Fitting an antibody to a DnaA N-terminal domain-containing protein

Oily side chains gain by hiding from water, while charged ones pay to leave it. The site on this bacterial DnaA N-terminal domain-containing protein has both kinds close together, with leucine and valine on a helix and aspartates just beyond. An antibody Fv has to accommodate this mixed surface with its loops.

The target sequence: MPNKTKTASGGKEGALWELQRVLSTEFSKYVLAHPELDVQIPDGAQIVFHMEDNPEFNRWARKVAHSQMAKNQPMIVIKVAGLSPVPPSRLINPQVDLSPAT

The starting Fv: VH: QVQLQQSGPELEKPGASVKISCKASGYNLNLYSMNWVKQSHGKSLEWIGLIRLLDGKTSYNQKFRGKATLTVDKSSSTAYMDLLSLTSEDSAVYFCARKRVLRDYINYWGSGTPVTVSS VL: DIELTQSPAIMSASPGEKVTMTCSASSSVSSIHWYQQKSGTSPKRWIYDTSKLASGVPGRFSGSGSGNSYSLTISSVEAEDDATYYCQQFSNGILTFGSGTKVEIK

Predicted structure:
């Protein structure tokens, strides 16, 4: 998939593009922290995500990848079980102070 | 096939600033950093710095701190370099160059942007 | 910062000659990469990870070395090899180029 995602359209396809965008970003973060995985990714490879419990996404993702495939482009399938939850907050020990700010 | 498209030549006066662009195309751009390289006429290559396309994290050659500022617009896959307080010593061709963050070599070079600073 | 010193700065060769240029690092590096630049053009990746040839690079080119001392060799130069060759290293977030070796083919 190109690094730039399409503008989300409403409904089902928009949700698929948003999931693709999230997976792409999370994959890049993961790869940059795991040099052993980086060495397995050829330059210019088409990355296709496969989520174990999301057959609709998997069918859609493969269809989009096929339509965007360049001649002689390597294809790499990334199988994931899912996404970890987003952390609820990054604040450390917030404190309420009811005094007026000075 | 063009992988990096740089903005056109610049002619400026001393004391001015200039902003040079480099649009990246291709796949998995978030795995790359954009590097900037200065080449004065008939001279060797000088690395200015890099910016990671994923998160905008930078690293600079100390010589260019305060002279160059690197930014990225993720929505257009375009990296920018601002050169400040131009002098005749800033006259050069400036290349953008794409490197995998975790590899030590440059994969692709832009065509170069000539900058001329004249009084 | 690591400095890279290339030698010679300029060399002349006739077609068919073997040429060797060196890249010396001020402290040990894990690998050296090489770029070819022809007059008026952008550099091109030529040799990476010390000894690996980039796609399309003729087999007459080779790279070798370790530690502080690296070299690029052309076993039998051809007219198209007329260019400047730059070595490069990357460590601790800092990228460094050598000063270049200009190869002139007679």
């Amino acid at each position: 998939m190109p690094n730039k995602t399409k503008t989300a359209s409403g409904g089902k396809e928009g949700a698929l593009w948003e999931l693709q965008r999230v997976l792409s970003t999370e994959f890049s973060k993961y790869v940059l922290a795991h040099p052993e995985l980086d060495v397995q990714i050829p330059d210019g490879a088409q990355i296709v995500f496969h989520m174990e419990d999301n057959p609709e996404f998997n069918r859609w993702a493969r269809k989009v990848a096929h339509s965007q495939m360049a001649k002689n482009q390597p294809m790499i399938v990334i199988k994931v079980a899912g996404l970890s939850p987003v952390p609820p907050s990054r604040l450390i020990n917030p404190q309420v102070d009811l005094s007026p700010a000075t | 096939q063009v992988q990096l498209q740089q903005s056109g030549p610049e002619l400026e006066k001393p004391g001015a600033s200039v902003k040079i662009s480099c649009k990246a195309s291709g796949y998995n751009l978030n795995l790359y950093s954009m590097n900037w390289v200065k080449q004065s006429h008939g001279k060797s290559l000088e690395w200015i710095g890099l910016i990671r396309l994923l998160d905008g994290k930078t690293s600079y050659n100390q010589k260019f701190r305060g002279k160059a500022t690197l930014t990225v617009d993720k929505s257009s896959s375009t990296a920018y370099m601002d050169l400040l307080s131009l002098t005749s010593e800033d006259s050069a061709v400036y290349f953008c160059a794409r490197k995998r963050v975790l590899r030590d070599y440059i994969n692709y070079w832009g065509s170069g942007t000539p900058v001329t600073v004249s009084s | 910062d690591i400095e890279l010193t290339q030698s010679p700065a300029i060399m002349s060769a006739s077609p068919g000659e073997k040429v060797t240029m060196t890249c010396s690092a001020s402290s040990s590096v894990s690998s050296i990469h090489w770029y070819q630049q022809k007059s008026g053009t952008s550099p091109k990746r030529w040799i990476y990870d010390t000894s690996k040839l980039a796609s399309g690079v003729p087999g007459r080119f080779s790279g070798s070395g370790s530690g502080n001392s690296y070299s690029l060799t052309i076993s039998s130069v051809e007219a198209e090899d007329d260019a400047t060759y730059y070595c490069q290293q990357f460590s601790n977030g800092i990228l460094t180029f050598g000063s270049g070796t200009k190869v002139e083919i007679k």

All structures and binding outcomes here are computed, not measured. HC and LC mark the antibody's heavy and light chains, and residues without either tag belong to the target. Numbering runs sequentially along each chain and follows no antibody scheme. Each design is one mutation away from the current lead, initially the starting Fv, and is compared with it.

1. HC N30, in CDR-H1, only grazes the target's N3, S28 and L32. Would HC N30->G be worth keeping? Yes, predicted binding improves, and this design becomes the current lead. Glycine stays in faint contact with S28 and L32. CDR-H1 gives up contacts with M1, G44 and A45, but HC R100 now packs on I41, and HC R103 gains a hydrogen bond to the I41 backbone and a salt bridge to D43. Removing the side chain may let the loops settle more comfortably.

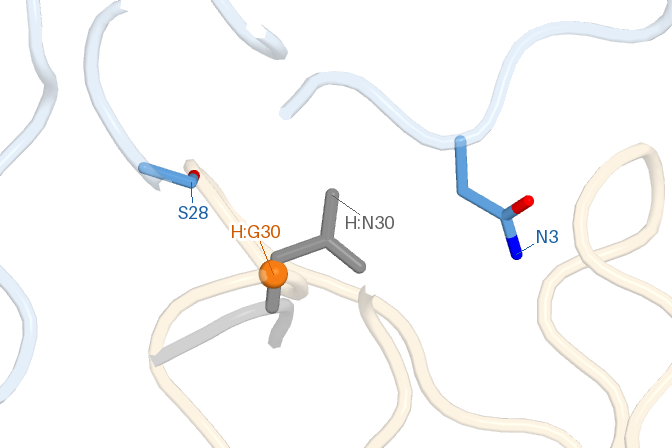
HC N30->G near the target's N3 and S28, with the old side chain gray, the new one orange and target residues blue. Each close-up shows one of several predicted models, with close polar atoms joined by dashes; a bond that most other predictions lack is treated as absent in the text.

2. The new HC G30 lies lightly against S28 and L32. How would binding shift with HC G30->F? It would likely weaken. The ring brushes T25, S28 and L32 without packing firmly on any of them, so the loop seems to surrender glycine's freedom and get little back.

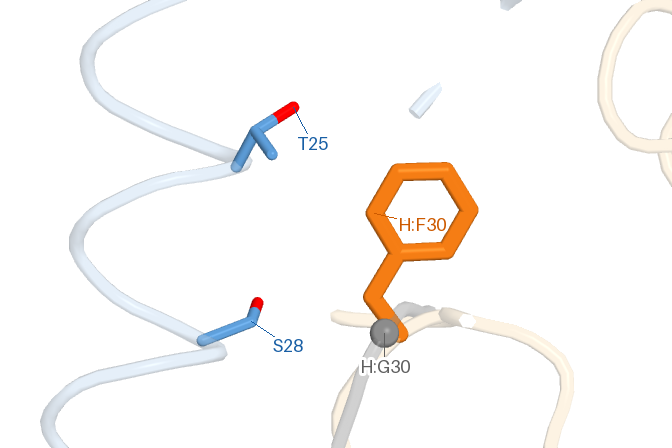
HC G30->F with the target's T25 and S28.

3. Next door, HC L31 packs on S28 and V31 of the target helix. Is HC L31->M predicted to strengthen or weaken binding? Neither; it stays about the same, and the current lead keeps leucine. Methionine packs on the same two residues, which suggests that a flexible hydrophobic chain of similar size can do the same job.

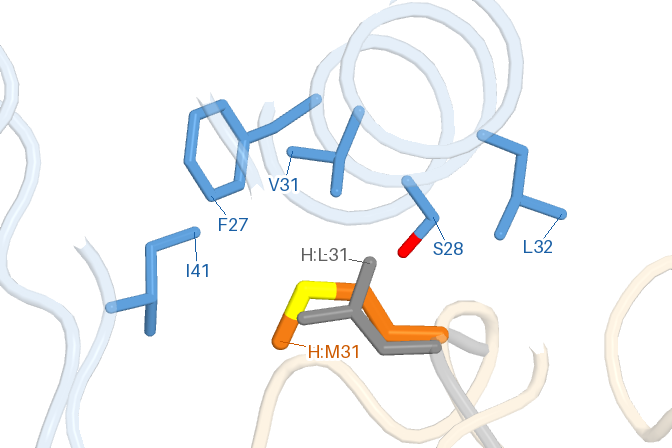
HC L31->M among the target's F27, S28, V31, L32 and I41.

4. In CDR-H3, HC R103 forms salt bridges with D38 and D43 and hydrogen bonds to the backbone of D38 and I41. Would HC R103->Y be worth adopting? No, predicted binding falls sharply. Tyrosine only skims D38, V39 and D43. Although HC Y32 gains a hydrogen bond to D43, that aspartate loses its hydrogen bond to HC Y105 and its salt bridge to LC R45. A neutral ring apparently cannot replace arginine's charge and multiple hydrogen-bond donors.

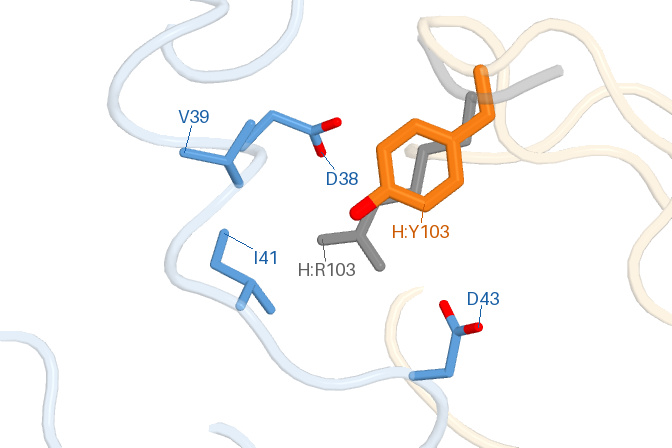
HC R103->Y beside the target's D38, V39, I41 and D43.

5. HC L102 rests on L32, P35 and D38. What would HC L102->I do to binding? It would probably weaken it a great deal. Isoleucine keeps those contacts and adds V31, but HC R103 loses its links to I41 and D43, and HC Y105 loses its hydrogen bond to D43. Isoleucine branches right beside the backbone, which may nudge the loop and misalign these polar neighbors.

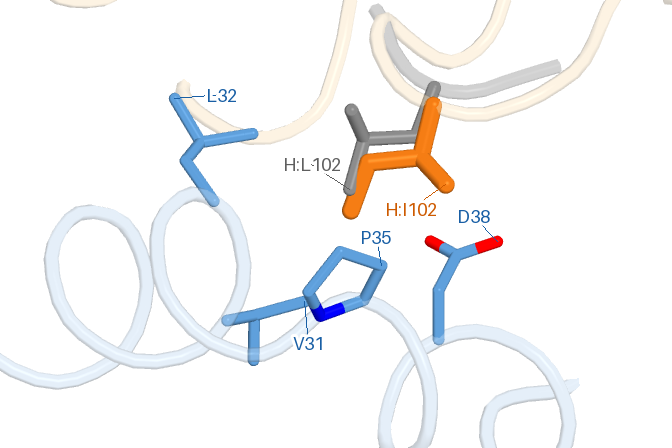
HC L102->I against the target's V31, L32, P35 and D38.

6. HC R100 pairs with both D38 and D43, hydrogen-bonds to the backbone of D38 and I41, and packs on I41. Is HC R100->N expected to strengthen or weaken binding? To weaken it severely: no reliable bound arrangement emerges. There are no new contacts to interpret, but asparagine is short and uncharged, and is unlikely to span two aspartates as arginine does.

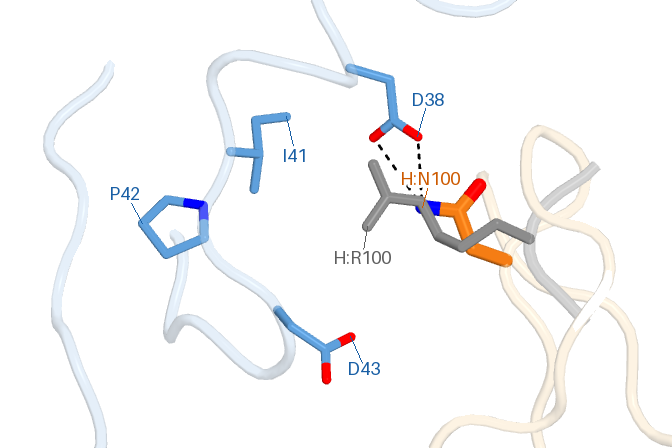
HC R100->N with the target's D38, I41, P42 and D43.

7. HC V101 packs on L32 alone. Would HC V101->Y earn a place? No, modelled binding declines. Tyrosine still packs on L32, while HC R52 gains packing on L32 and HC L102 on V31. The contacts do not explain the decline, a reminder that more touching need not mean a better fit.

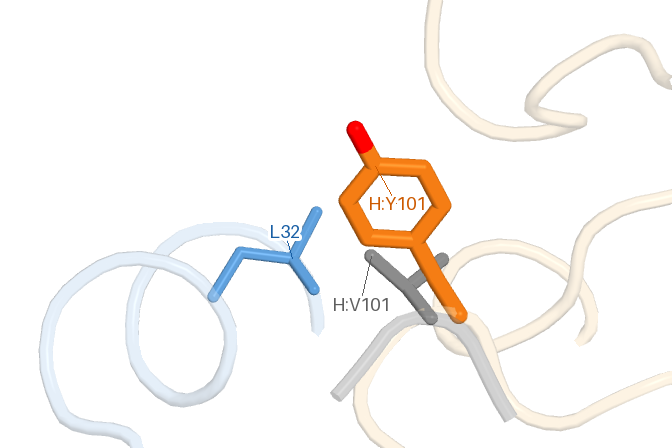
HC V101->Y next to the target's L32.

8. Back at HC L102, which covers L32, P35 and D38, how would binding respond to HC L102->Y? It would probably not shift, so leucine stays. Tyrosine keeps all three contacts and adds a hydrogen bond to the L32 backbone, while HC L54 picks up packing on L32. There seems to be room for a ring. Like leucine, and unlike isoleucine, tyrosine has no branch at its first side-chain carbon.

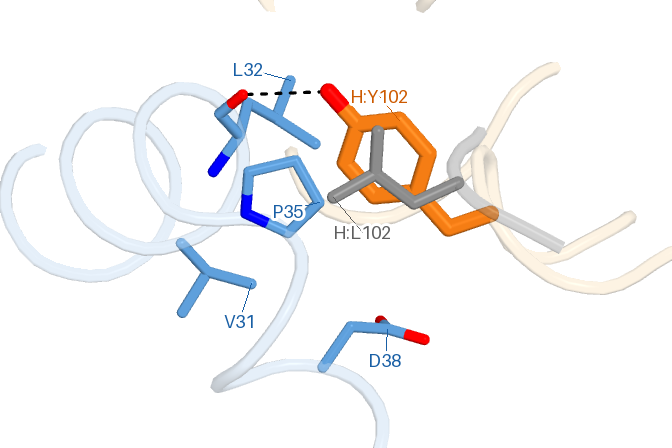
HC L102->Y against the target's V31, L32, P35 and D38.

9. HC G30 has only its glancing contacts with S28 and L32. Does HC G30->K strengthen or weaken predicted binding? It weakens it greatly, and the Fv shifts on the target. The lysine backbone hydrogen-bonds to S28, HC L29 packs on I47, and HC L31 reaches L32. However, HC Y27 leaves Q46, HC N28 leaves I47, and HC R103 loses its salt bridge to D43. Accommodating the long side chain seems to disturb even the other loop.

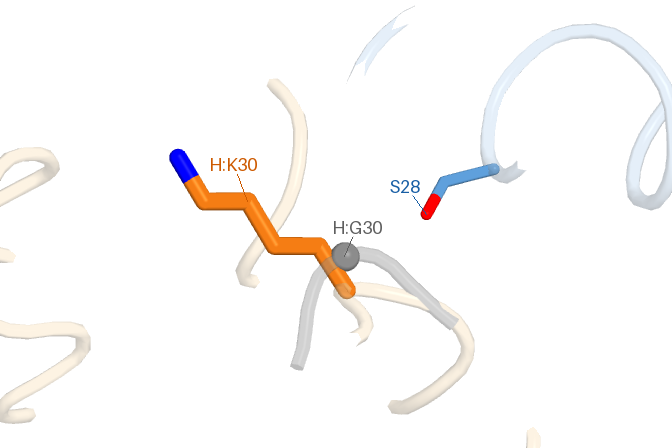
HC G30->K beside the target's S28.

10. HC Y27, in CDR-H1, packs on Q46 and Q73. If HC Y27->W were adopted, would it be worth keeping? Yes, computed binding improves, and this design takes over as the current lead, with HC G30 carried along. Tryptophan trades the old partners for Q68, both packing on it and hydrogen-bonding to it. The indole offers a broad face and an NH donor, a combination that plausibly suits a glutamine.

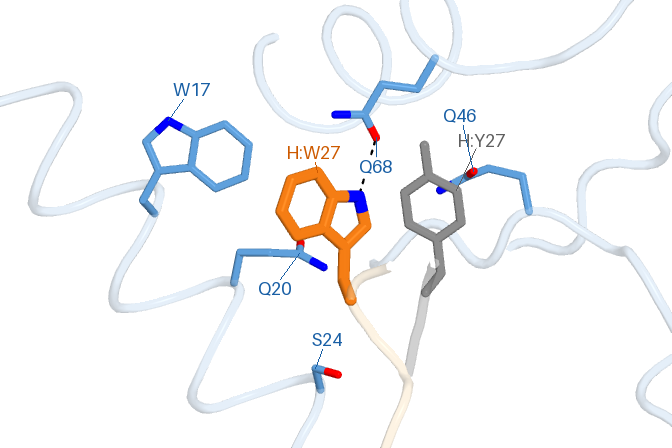
HC Y27->W with the target's W17, Q20, S24, Q46 and Q68, the old binder laid onto the new pose.

11. In this new background, HC G30 still just brushes S28 and L32. How would binding change with HC G30->L? It would likely become much weaker. Leucine packs on S28, but the Fv moves. HC N28 gains a hydrogen bond to the A45 backbone and HC Y32 one to D43, while HC W27 loses its bond to Q68, HC N28 its bond to S24, and HC R100 its packing on I41. Every side chain tried here trails glycine, pointing to tight space or a backbone shape that glycine adopts best.

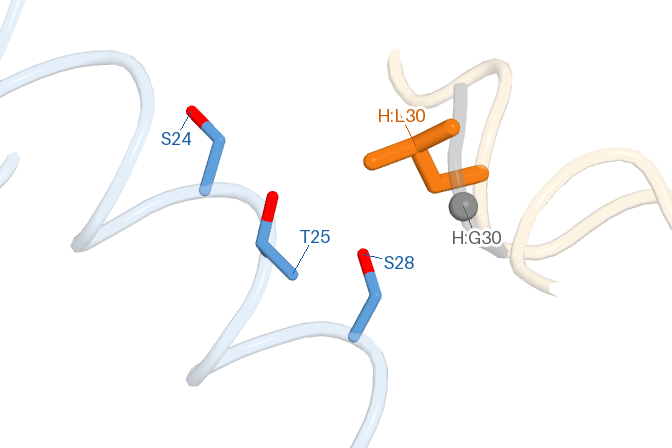
HC G30->L near the target's S24, T25 and S28.

12. HC L31 sits on S28 and V31. Is HC L31->G predicted to strengthen or weaken binding? To weaken it drastically, leaving no trustworthy model of the complex. Glycine removes the whole hydrophobic side chain and loosens the backbone, probably costing CDR-H1 its footing on the helix.

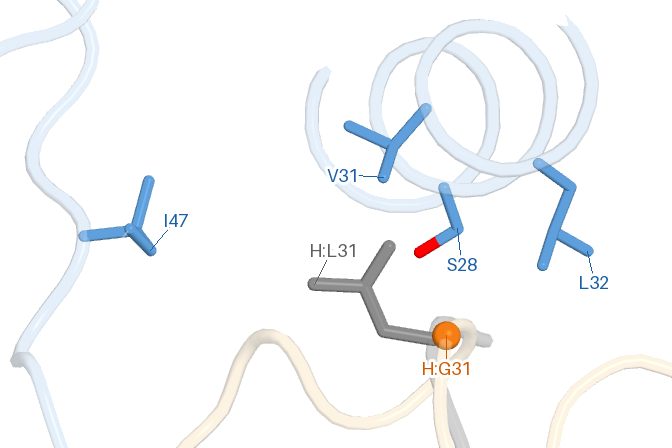
HC L31->G with the target's S28, V31, L32 and I47.

13. Would HC L31->Y, in place of the leucine that packs on S28 and V31, be worth keeping? No, predicted binding drops. Tyrosine extends the packing to F27 and L32, and new contacts form between HC G30 and S28, HC Y108 and G44, and HC W27 and the I47 backbone. But HC W27 loses its hydrogen bond to Q68, and HC L54 comes off S28. The ring may be too bulky to fit without displacing its neighbors.

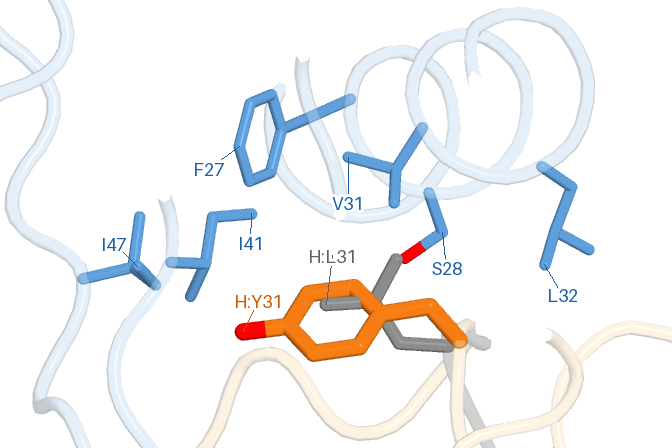
HC L31->Y among the target's F27, S28, V31, L32, I41 and I47.

14. HC L102 still packs on L32, P35 and D38. How would binding shift with HC L102->I now that HC W27 is present? It would likely weaken, though less steeply than before. Isoleucine again adds V31, this time with no contacts lost elsewhere. The earlier broken polar links therefore cannot be the whole explanation, and the branch near the backbone may itself fit poorly.

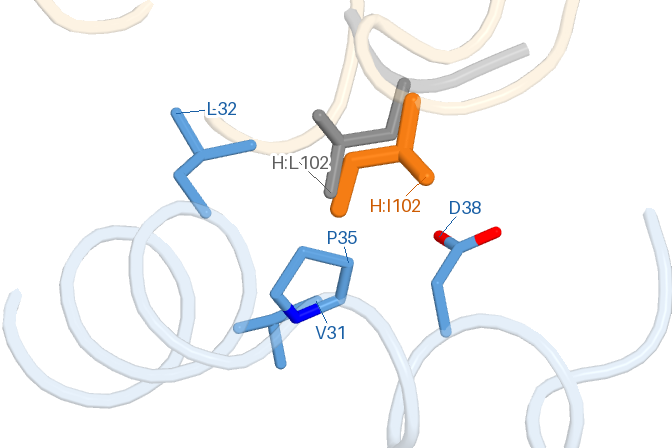
HC L102->I with the target's V31, L32, P35 and D38.

15. HC R100 continues to engage D38, I41 and D43. Is the HC R100->Y variant predicted to bind more strongly or more weakly? Far more weakly, with no dependable placement on the target. Tyrosine has bulk and a hydroxyl but no charge. Together with the asparagine result, this suggests that the position needs arginine's positive charge and reach.

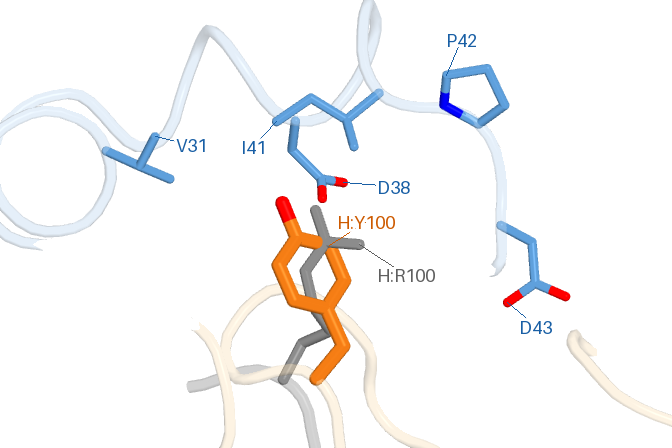
HC R100->Y with the target's V31, D38, I41, P42 and D43.

16. HC Y105, in CDR-H3, packs on D43 and hydrogen-bonds to it. Would HC Y105->F be a useful change? No, binding is expected to decline. Phenylalanine makes no lasting contact with the target, and both HC R100 and HC R103 lose their salt bridges to D43. Since only a hydroxyl is removed, that group probably helps hold the aspartate where the arginines can reach it.

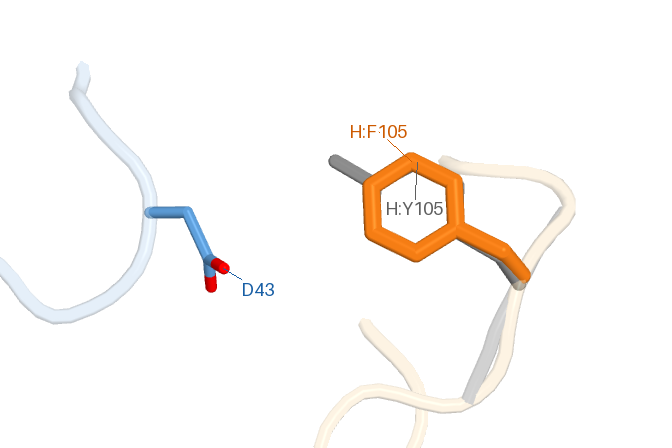
HC Y105->F beside the target's D43.

17. HC R52, in CDR-H2, makes only slight contact with L32. How would binding shift with HC R52->N? It would likely weaken. The shorter asparagine has no consistent target contact, but so small a loss hardly explains the result. Arginine may help indirectly, through its charge or by supporting nearby loops.

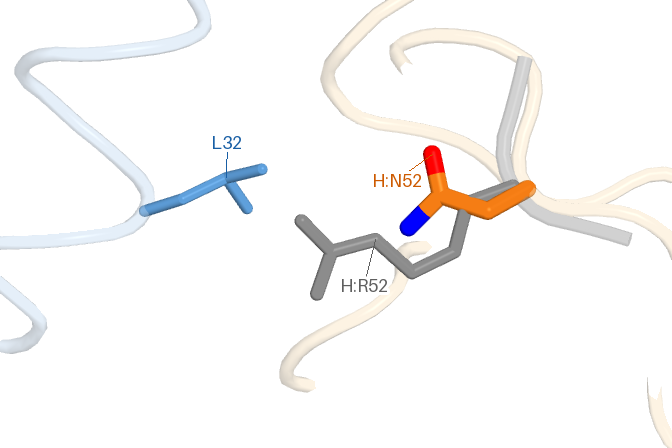
HC R52->N near the target's L32.

18. HC L54, also in CDR-H2, packs on S28 and K29. Is HC L54->Q predicted to strengthen or weaken binding? To weaken it. Glutamine leaves both residues and packs on L32 instead. Leucine probably suits the hydrocarbon stretch of K29, whereas a polar amide gains little from lying against L32.

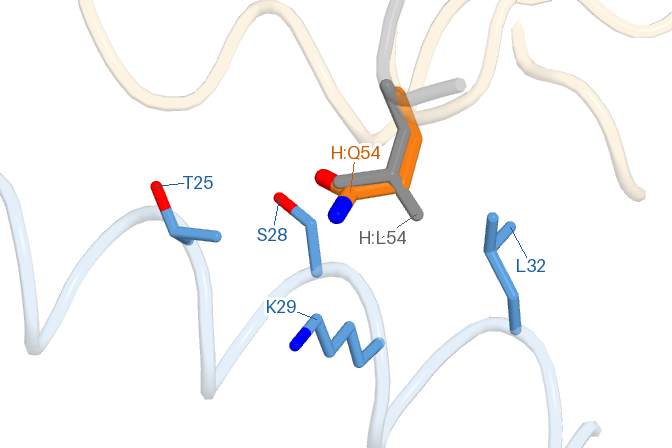
HC L54->Q with the target's T25, S28, K29 and L32.

The best design overall is design 10, which carries HC N30->G and HC Y27->W. It is predicted to bind far better than the starting Fv, although confidence in its modelled interface is only moderate.

Its sequence: VH: QVQLQQSGPELEKPGASVKISCKASGWNLGLYSMNWVKQSHGKSLEWIGLIRLLDGKTSYNQKFRGKATLTVDKSSSTAYMDLLSLTSEDSAVYFCARKRVLRDYINYWGSGTPVTVSS VL: DIELTQSPAIMSASPGEKVTMTCSASSSVSSIHWYQQKSGTSPKRWIYDTSKLASGVPGRFSGSGSGNSYSLTISSVEAEDDATYYCQQFSNGILTFGSGTKVEIK

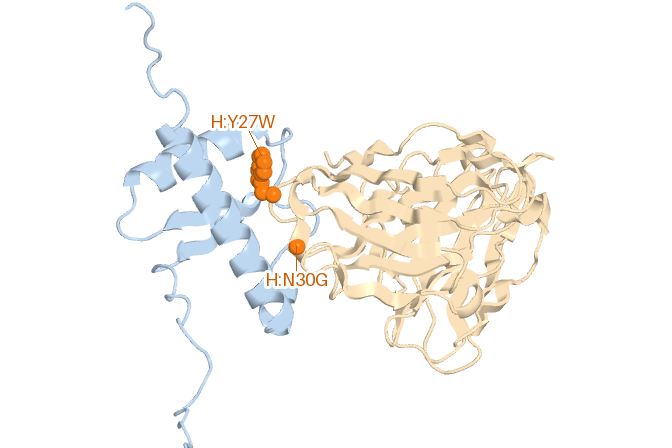
The whole final complex, with the target pale blue, the binder pale orange and the side chains that differ from the start as orange spheres.

So what does this target want? At D38, I41 and D43, the predictions favor positive charge and hydrogen-bond donors: arginines at HC 100 and HC 103, backed by the hydroxyl of HC Y105. HC N107 and LC R45 also contact D43, though neither is tested. Along the helix from S28 to P35, they favor modest hydrophobic side chains: leucine or methionine at HC 31, leucine at HC 54 and valine at HC 101, with either leucine or tyrosine at HC 102. In CDR-H1, they favor tryptophan at HC 27 to meet Q68, and glycine at HC 30.

The predictions argue against neutral replacements for HC R52, HC R100 or HC R103, and against removing the HC Y105 hydroxyl. They also disfavor a side chain at HC 30, glycine or tyrosine at HC 31, glutamine at HC 54, tyrosine at HC 101 and isoleucine at HC 102. An extra contact is no guarantee of better predicted binding, especially when it comes at the expense of the network around D43.